Editing an antibody Fv against a Moraxella DUF4298 protein

The target is a DUF4298 domain-containing protein from Moraxella.

Target sequence: MQQKISHYQALYREWLALQADNDKLMANLHRQNAITDELSAFYFNHHGQSDWQRYYEALENGADVDLTTDGEYSVMSQDTLWDMFCDERAFYERLSKFAQNRLHDLNNK

Starting heavy and light chains, each numbered sequentially: VH: EVQLVESGGGVVQPGGSLRLSCVASGFTFKYFAMNWVRQAPGKGLEWVAFVKAKDNKKYYAESVRGRFTISRDDSKNTVFLQMDSLRPEDTAIYYCAKESPVVGEYGPVRYLKHWGQGTLVTVSS VL: QSALTQPASVSGSPGQSITISCTGTSSDVGLLDGVSWYRQHPGEAPKAIIFDVTKRPSGISNRFSGSKFGNTASLTISGLQAEDEADYYCAAITEDRKTLFGGGTKVTVL

Computed backbone of the complex, before any changes:
């Protein structure tokens, strides 16, 4: 009796600790969404050519600008921002499927 | 002005190796994807290989996968095509081509905006 | 092998309009949504004349126009001139990021 109760108590304690990490994840996702929205406004046009496209054509014409980074890919490199938008969509598609599968399991209890 | 100059073509025996170079000028080379496209005598265009600017990911036509290697040296504004295990059907003019994306409503639309003059590779006994 | 089908040849008289078709045969919906077209004169490198279905690079005559309907893209050359005699290729990017060329169309000006 005591040994089983101690086991289930330890499992619940771990569940609570993991839940705190999940709250931080949700805050991070909200911040990433805000960042993506700002980068999307830079990359995609709304009234003709986007700023990204204009700057990229300047690079094609030999413009000399400092694009030094801290190790990450340059936002002005071909596909950096597009790959990020695709990765974000893929992440949310996986997250949505994970959530739907879990809710399905819970609803069958 | 964008210029692309291929070199390294020549005559080689079946099973041999050859390394093509394409030297670029007039643009900020390292931020643009580069392609190789070939054309056999009297035939149409065949895309061969592509290297991304961002992360140097490489893509190959199935006809050359495992035998050809595309690479780039951004410090020399040069893209390379290492061709190993050459076959007679690899005989072609090899063009270097610079890709240019245009941002569309649903993502980038890409095309081969600038082309070099080509370099001839002949694979024969 | 090319998955983009073009007629082997098309001919017209000076001043006429001609149309070159480019038809996808794969199950890839939207393969031609970003189609580009290239002209090649004998002994020369290809030159882009249309991108993104309808758009012309700088310096390309407005006699060249592009369109798409369903799984078929079209290049139209109006006011046909002797210098339009060349080979013409359509191109598309597949889902796995590879470029696919059509088999090419020889245009003859009669």
């Amino acid at each position: 009796m005591q040994q089983k109760i101690s086991h289930y108590q330890a499992l619940y304690r771990e569940w609570l600790a993991l839940q705190a990490d999940n709250d931080k994840l949700m805050a991070n996702l909200h911040r990433q969404n805000a960042i993506t929205d700002e980068l999307s406004a830079f990359y995609f046009n709304h009234h003709g050519q986007s700023d990204w496209q204009r700057y990229y054509e300047a690079l094609e014409n030999g413009a000399d600008v400092d694009l030094t980074t801290d190790g990450e890919y340059s936002v002005m490199s071909q596909d950096t921002l597009w790959d990020m938008f695709c990765d974000e969509r893929a992440f949310y598609e996986r997250l949505s499927k994970f959530a739907q599968n879990r809710l399905h399991d819970l609803n069958n209890k | 002005e964008v210029q692309l100059v291929e070199s390294g073509g020549g005559v080689v025996q079946p099973g041999g190796s050859l390394r093509l170079s394409c030297v670029a000028s007039g643009f900020t080379f390292k931020y643009f994807a580069m392609n190789w496209v070939r054309q056999a005598p009297g035939k149409g265009l065949e895309w061969v290989a592509f290297v991304k600017a961002k992360d140097n990911k490489k893509y190959y036509a199935e006809s050359v996968r495992g035998r050809f290697t595309i690479s780039r040296d951004d410090s020399k504004n040069t893209v390379f095509l290492q061709m190993d295990s050459l076959r007679p059907e690899d005989t072609a003019i090899y063009y270097c081509a610079k890709e240019s994306p245009v941002v569309g409503e649903y993502g980038p639309v890409r095309y081969l905006k600038h082309w070099g003059q080509g370099t001839l590779v002949t694979v024969s006994s | 092998q090319s998955a983009l089908t073009q007629p082997a040849s098309v001919s017209g008289s000076p001043g006429q309009s001609i149309t070159i078709s480019c038809t996808g045969t794969s199950s890839d919906v939207g393969l031609l949504d970003g189609v580009s077209w290239y002209r090649q004169h004998p002994g020369e490198a290809p030159k882009a004349i249309i991108f993104d279905v309808t758009k012309r690079p700088s310096g390309i005559s407005n006699r060249f126009s592009g369109s798409k309907f369903g799984n078929t893209a079209s290049l139209t050359i109006s006011g046909l001139q002797a210098e339009d005699e060349a080979d013409y290729y359509c191109a598309a990017i597949t889902e796995d990021r590879k470029t696919l060329f059509g088999g090419g169309t020889k245009v003859t000006v009669l």

All structures and binding effects here are predicted rather than measured, and could be wrong.

Mutant 1. Three heavy-chain edits, F to Y at position 32, K to Y at position 52 and Y to D at position 106, are predicted to weaken binding. Heavy Y32 adds hydrogen bonds to the backbone of target Y56 and E60 but loses target L59, as does heavy T28. Heavy Y52 gives up lysine's salt bridge with target D83, while heavy position 106 only grazes target W82 either way. The new bonds apparently cannot offset these losses.

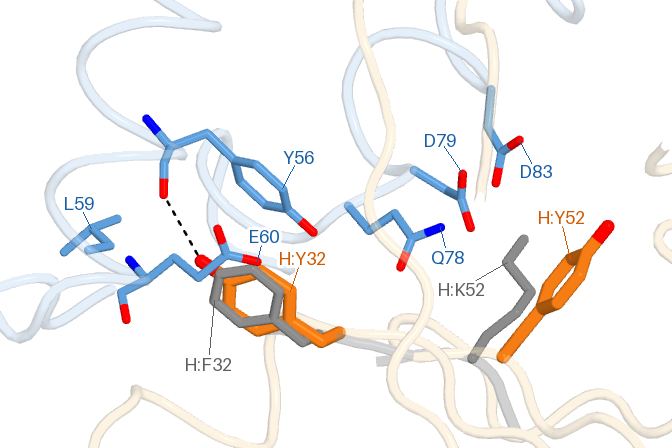
Heavy F to Y at position 32 and K to Y at position 52 near target Y56, L59, E60 and D83, with old side chains gray, new ones orange and target residues blue. Throughout, dashed lines are the polar contacts of just the one model drawn; the text counts only contacts that most of the models share.

Mutant 2. Versus the running best, still the starting design, heavy Y to W at position 31 with V to F at position 103 is predicted to bind far worse. Originally, heavy Y31 lies against target L67, S74, M76 and S77, and heavy V103 against target Y43, F44 and W52. The larger rings may overcrowd these sites, but the mutant cannot be placed reliably enough to tell.

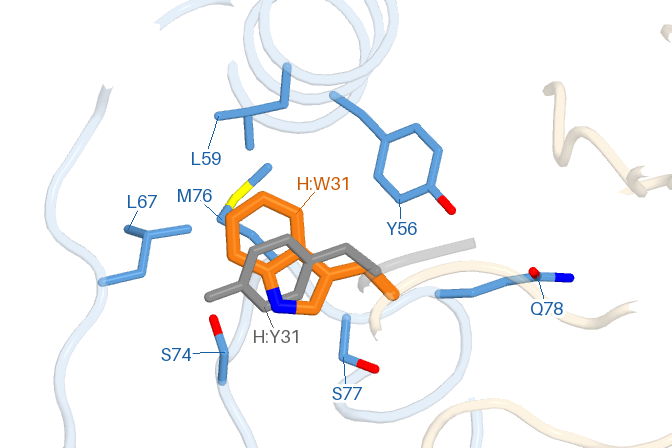
Heavy Y to W at position 31, with target L67, S74, M76 and S77.

Mutant 3. For predicted binding, heavy D to I at position 55, P to L at position 108 and R to Y at position 110 are together highly detrimental. The old residues touch target Y73, W82 and D79, respectively. Tyrosine cannot replace heavy R110's salt bridge, and removing proline may loosen the loop, though the complex is too uncertain to confirm either explanation.

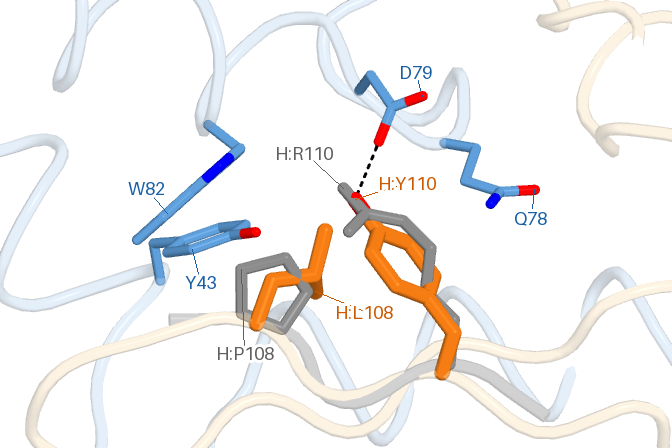
Heavy P to L at position 108 and R to Y at position 110, with target D79 and W82.

Mutant 4. Heavy F to Y at position 27, in CDR-H1, and K to D at position 113, in CDR-H3, are expected to weaken binding. Both old side chains rest against target E60, and neither replacement keeps a lasting contact. Putting an acid where heavy K113 forms a salt bridge with that glutamate is a plausible cause. Heavy T28 also lets go of target L59.

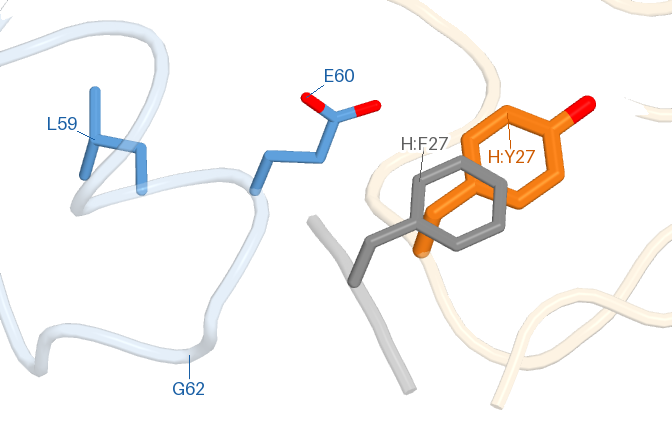
Heavy F to Y at position 27, with target L59, E60 and G62.

Mutant 5. Versus the running best, heavy V to E at position 102 with K to S at position 113 is modelled to bind worse. Heavy E102 turns a faint contact with target Q53 into a hydrogen bond, but brings its negative charge near target E57. Heavy S113 cannot keep the salt bridge to target E60, and heavy T28 again loses target L59. Both edits seem poorly matched to this acidic surface.

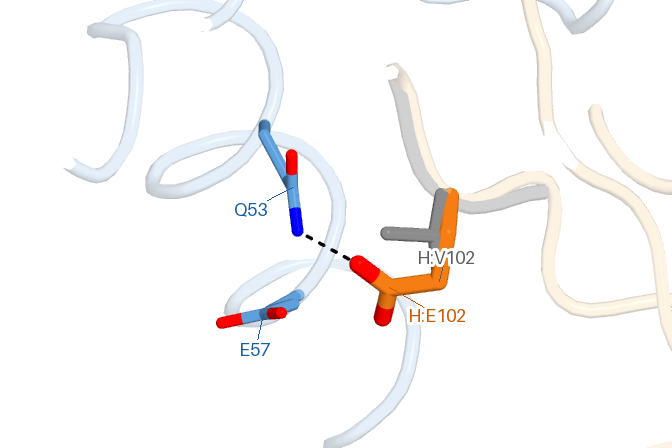
Heavy V to E at position 102, with target Q53 and E57.

Mutant 6. For predicted binding, heavy A to G at position 33 with G to T at position 104 is beneficial, and this becomes the running best. Heavy position 33 keeps its hydrogen bond to target Q78, which uses the backbone and needs no side chain. Heavy T104 brushes target N45 as well as F44. Elsewhere, heavy P101 gains contact with target W52, and heavy H114 with target E60. The loops may settle more closely, but neither edit can be credited alone.

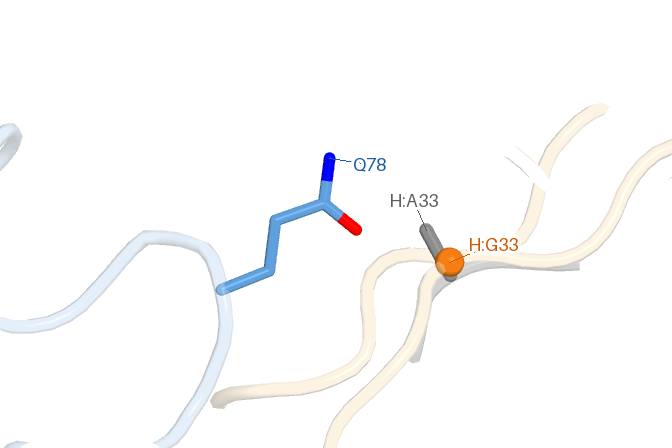
Heavy A to G at position 33, with target Q78.

Mutant 7. In heavy CDR-H3, S to N at position 100 and P to K at position 101 are predicted to weaken binding greatly. Heavy N100 loses serine's hydrogen bond to target E60. Heavy K101 retains proline's contacts and adds others, including a hydrogen bond to target Y43 and a salt bridge with target D79. Burying a charge beside target W52 and Y56 may cost more than those bonds repay.

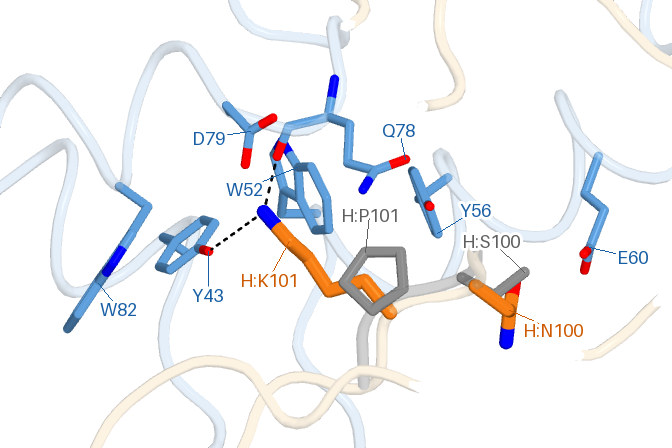
Heavy S to N at position 100 and P to K at position 101, with target Y43, W52, Y56, E60 and D79.

Mutant 8. Versus the running best, heavy K to G at both positions 52 and 54 is computed to bind worse. Both CDR-H2 lysines form salt bridges with target D83, and their long side chains cover neighboring target residues, including D79 and T80. Glycine supplies neither charge nor bulk. Heavy K57 picks up a bridge to target D83, apparently without making up the difference.

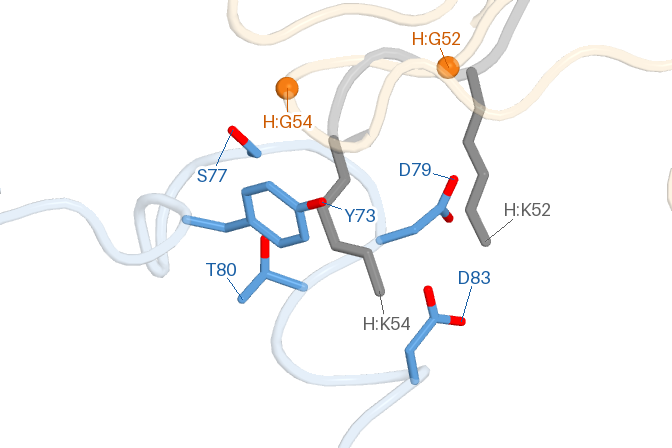
Heavy K to G at positions 52 and 54, with target Y73, D79, T80 and D83.

Mutant 9. For predicted binding, heavy F to R at position 27 with P to L at position 101 is beneficial, giving a new running best. Heavy R27 loses phenylalanine's contact with target E60. Heavy L101 still lies against target W52, Y56 and Q78 and adds a backbone hydrogen bond to target Y56, while heavy Y31 loses its own. Unlike proline, leucine has a backbone NH to donate, and unlike lysine it carries no charge into this aromatic site. It is the likelier contributor, though it is not tested alone.

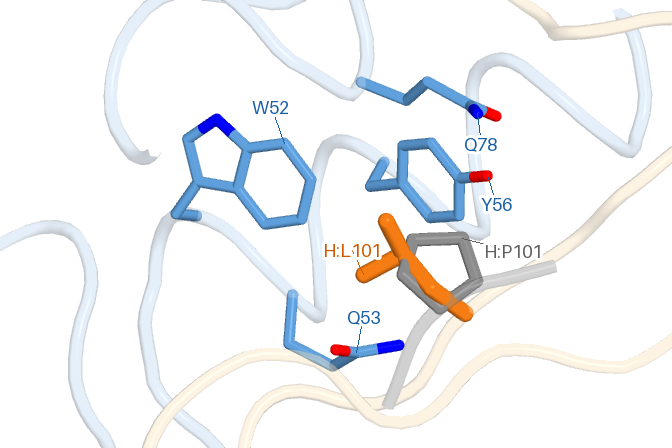
Heavy P to L at position 101, with target W52, Q53, Y56 and Q78.

Mutant 10. Heavy K to G at position 54, in CDR-H2, and light V to A at position 29, in CDR-L1, are predicted to leave binding about as it is, so neither is kept. Heavy G54 forfeits the salt bridge to target D83, and light position 29 has no lasting contact either way. Heavy K52 remains this time, suggesting that one of the two lysines may suffice.

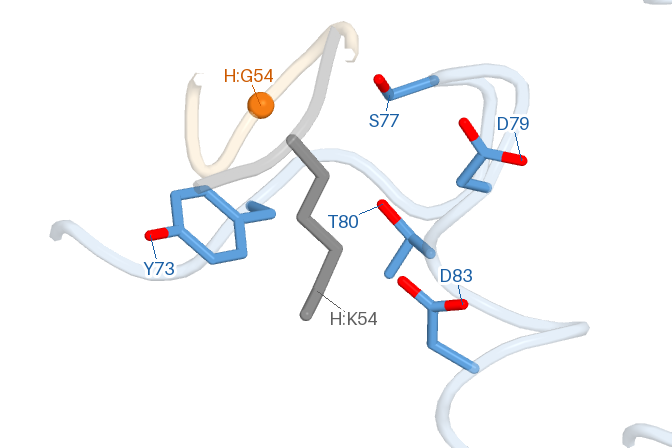
Heavy K to G at position 54, with target Y73, S77 and D83.

Mutant 11. Versus the running best, heavy V to I at position 103 with R to M at position 110 is expected to bind worse. Heavy I103 keeps valine's aromatic neighbors but loses a backbone hydrogen bond to target N45. Heavy M110 is long like arginine but uncharged, so the salt bridge with target D79 disappears, which may be the greater cost.

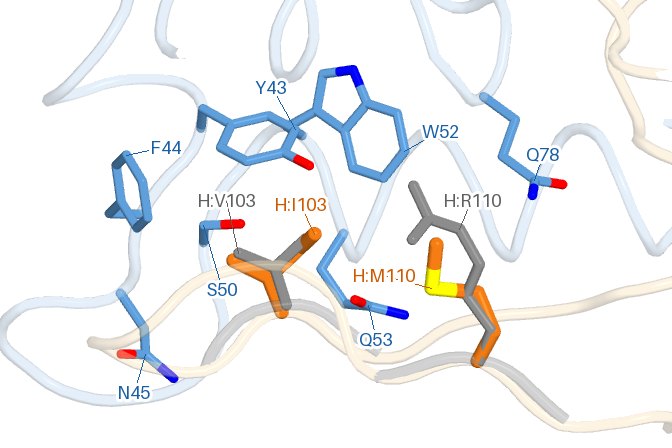
Heavy V to I at position 103 and R to M at position 110, with target Y43, F44, N45, W52 and Q78.

Mutant 12. For predicted binding, heavy K to A at position 54 with light V to A at position 35 is roughly neutral, and the running best stands. Heavy A54 holds on to target Y73 but loses target D79, T80 and D83. Light position 35 stays out of steady contact. Again, heavy K54 looks dispensable while heavy K52 is present.

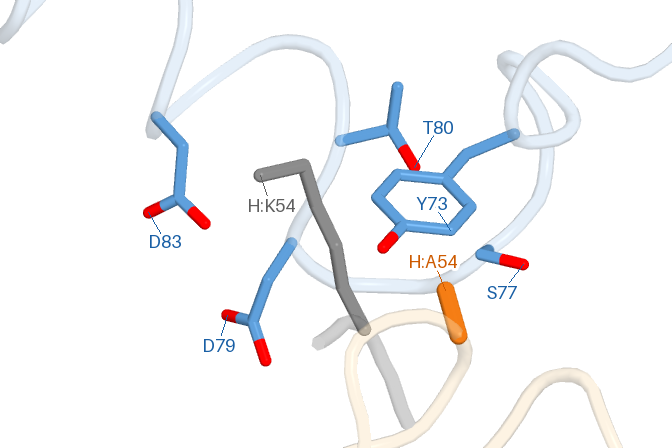
Heavy K to A at position 54, with target Y73, D79, T80 and D83.

Mutant 13. Three heavy-chain edits, R to F at position 27, Y to I at position 31 and K to Q at position 58, are predicted to strengthen binding, and all carry forward. Heavy F27 restores the contact with target E60. Heavy I31 trades target L67 and S74 for Y56, L59 and M76, a largely hydrophobic group that plausibly suits a compact, branched side chain. It keeps the backbone hydrogen bond with target Q78, and heavy K30 takes over target L67. Heavy position 58 makes no stable contact before or after.

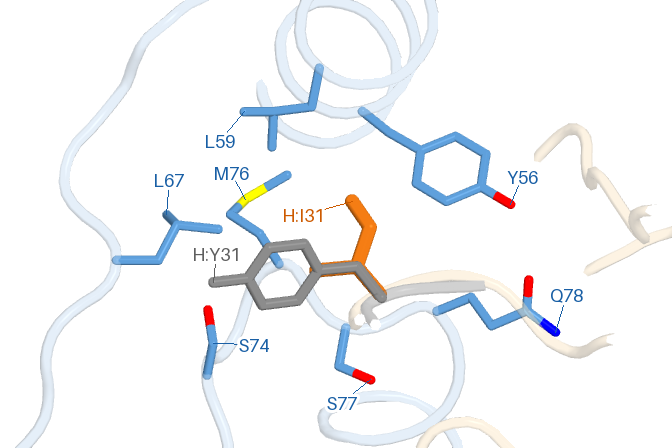
Heavy Y to I at position 31, with target Y56, L59, L67, M76 and Q78.

Mutant 14. Versus the running best, heavy F to I at position 27 with R to I at position 110 is modelled to bind worse. Heavy I27 still rests against target E60, whereas heavy I110 merely skims target Q78. The vanished salt bridge to target D79 is the clearest explanation.

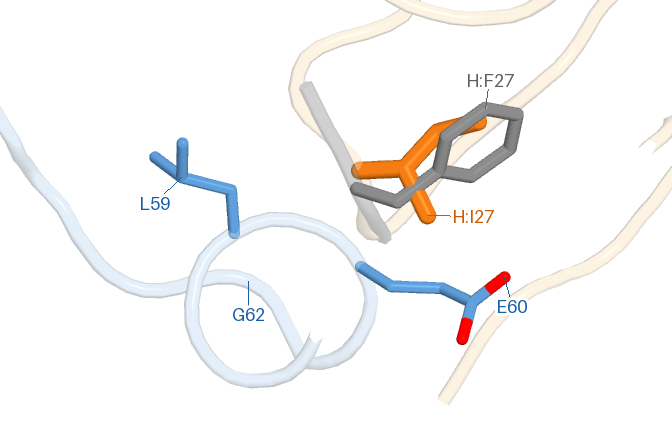
Heavy F to I at position 27, with target L59, E60 and G62.

Mutant 15. For predicted binding, heavy E to S at position 99 with R to S at position 110 is detrimental. Heavy E99's hydrogen bond to target Q78 and heavy R110's salt bridge to target D79 both go. Serine is polar, but probably too short to span either gap.

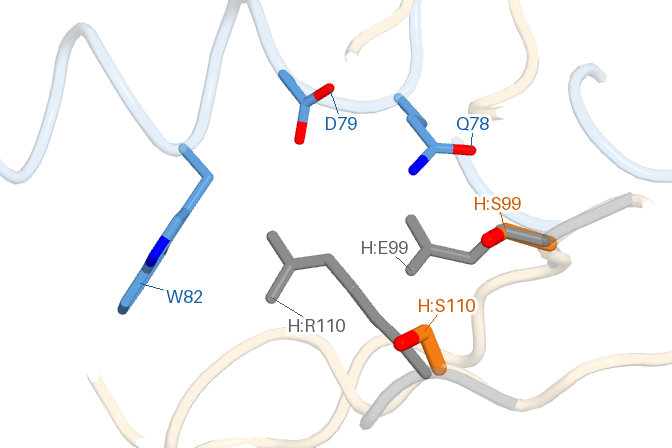
Heavy E to S at position 99 and R to S at position 110, with target Q78 and D79.

Mutant 16. Heavy I to Y at position 31, in CDR-H1, and V to H at position 103, in CDR-H3, are predicted to weaken binding greatly. Heavy Y31 returns to target L67 and S74 and leaves Y56. Heavy H103 gains hydrogen bonds to target Y43 and N45 but loses target F44. Since earlier running bests tolerate heavy Y31, suspicion falls mainly on the larger, polar histidine in valine's aromatic niche.

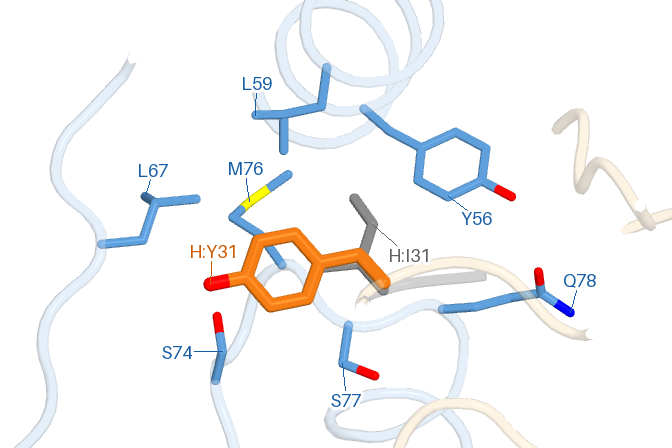
Heavy I to Y at position 31, with target Y56, L59, L67 and S74.

Mutant 17. Versus the running best, heavy V to T at position 102 with Y to H at position 106 is expected to bind about equally well, and is not adopted. Before and after, these positions only graze target Q53 and W82, respectively, which may explain their tolerance of modest changes.

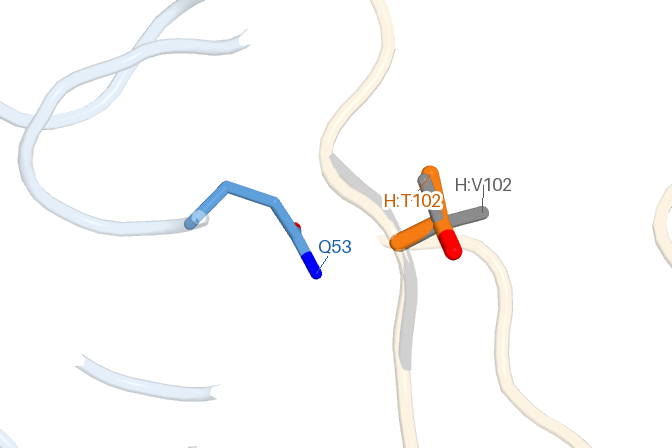
Heavy V to T at position 102, with target Q53.

The overall best is mutant 13, predicted to bind far better than the start. Its modelled interface is confident. It differs from the start by heavy I31, G33, Q58, L101 and T104, with the light chain unchanged.

Final sequences: VH: EVQLVESGGGVVQPGGSLRLSCVASGFTFKIFGMNWVRQAPGKGLEWVAFVKAKDNKQYYAESVRGRFTISRDDSKNTVFLQMDSLRPEDTAIYYCAKESLVVTEYGPVRYLKHWGQGTLVTVSS VL: QSALTQPASVSGSPGQSITISCTGTSSDVGLLDGVSWYRQHPGEAPKAIIFDVTKRPSGISNRFSGSKFGNTASLTISGLQAEDEADYYCAAITEDRKTLFGGGTKVTVL

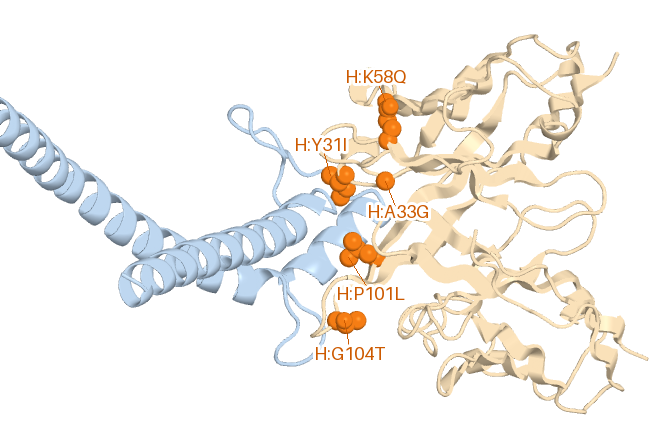
The final complex, with the target pale blue, the binder pale orange and side chains that differ from the start as orange spheres.

Against this target, the predictions favor moderately sized hydrophobic side chains at three heavy positions: I31 against target Y56, L59 and M76, L101 against target W52 and Y56, and V103 against target Y43, F44 and W52. Hydrogen bonds surround them, from the backbone of heavy 31 and 33 and from heavy E99 to target Q78, and from heavy S100 to target E60.

They also favor positive charges facing the target's acids: heavy K98 and K113 at target E60, heavy R110 and light R97 at target D79, and heavy K52 at target D83. Heavy 54, 102 and 106 appear more forgiving.

Because the edits come in groups, individual roles remain inferences. Still, the predictions argue against removing heavy K52, R110 or K113, adding acids near target E57 or E60, placing a charge at heavy 101, or enlarging heavy 103, even when the replacement offers extra hydrogen bonds.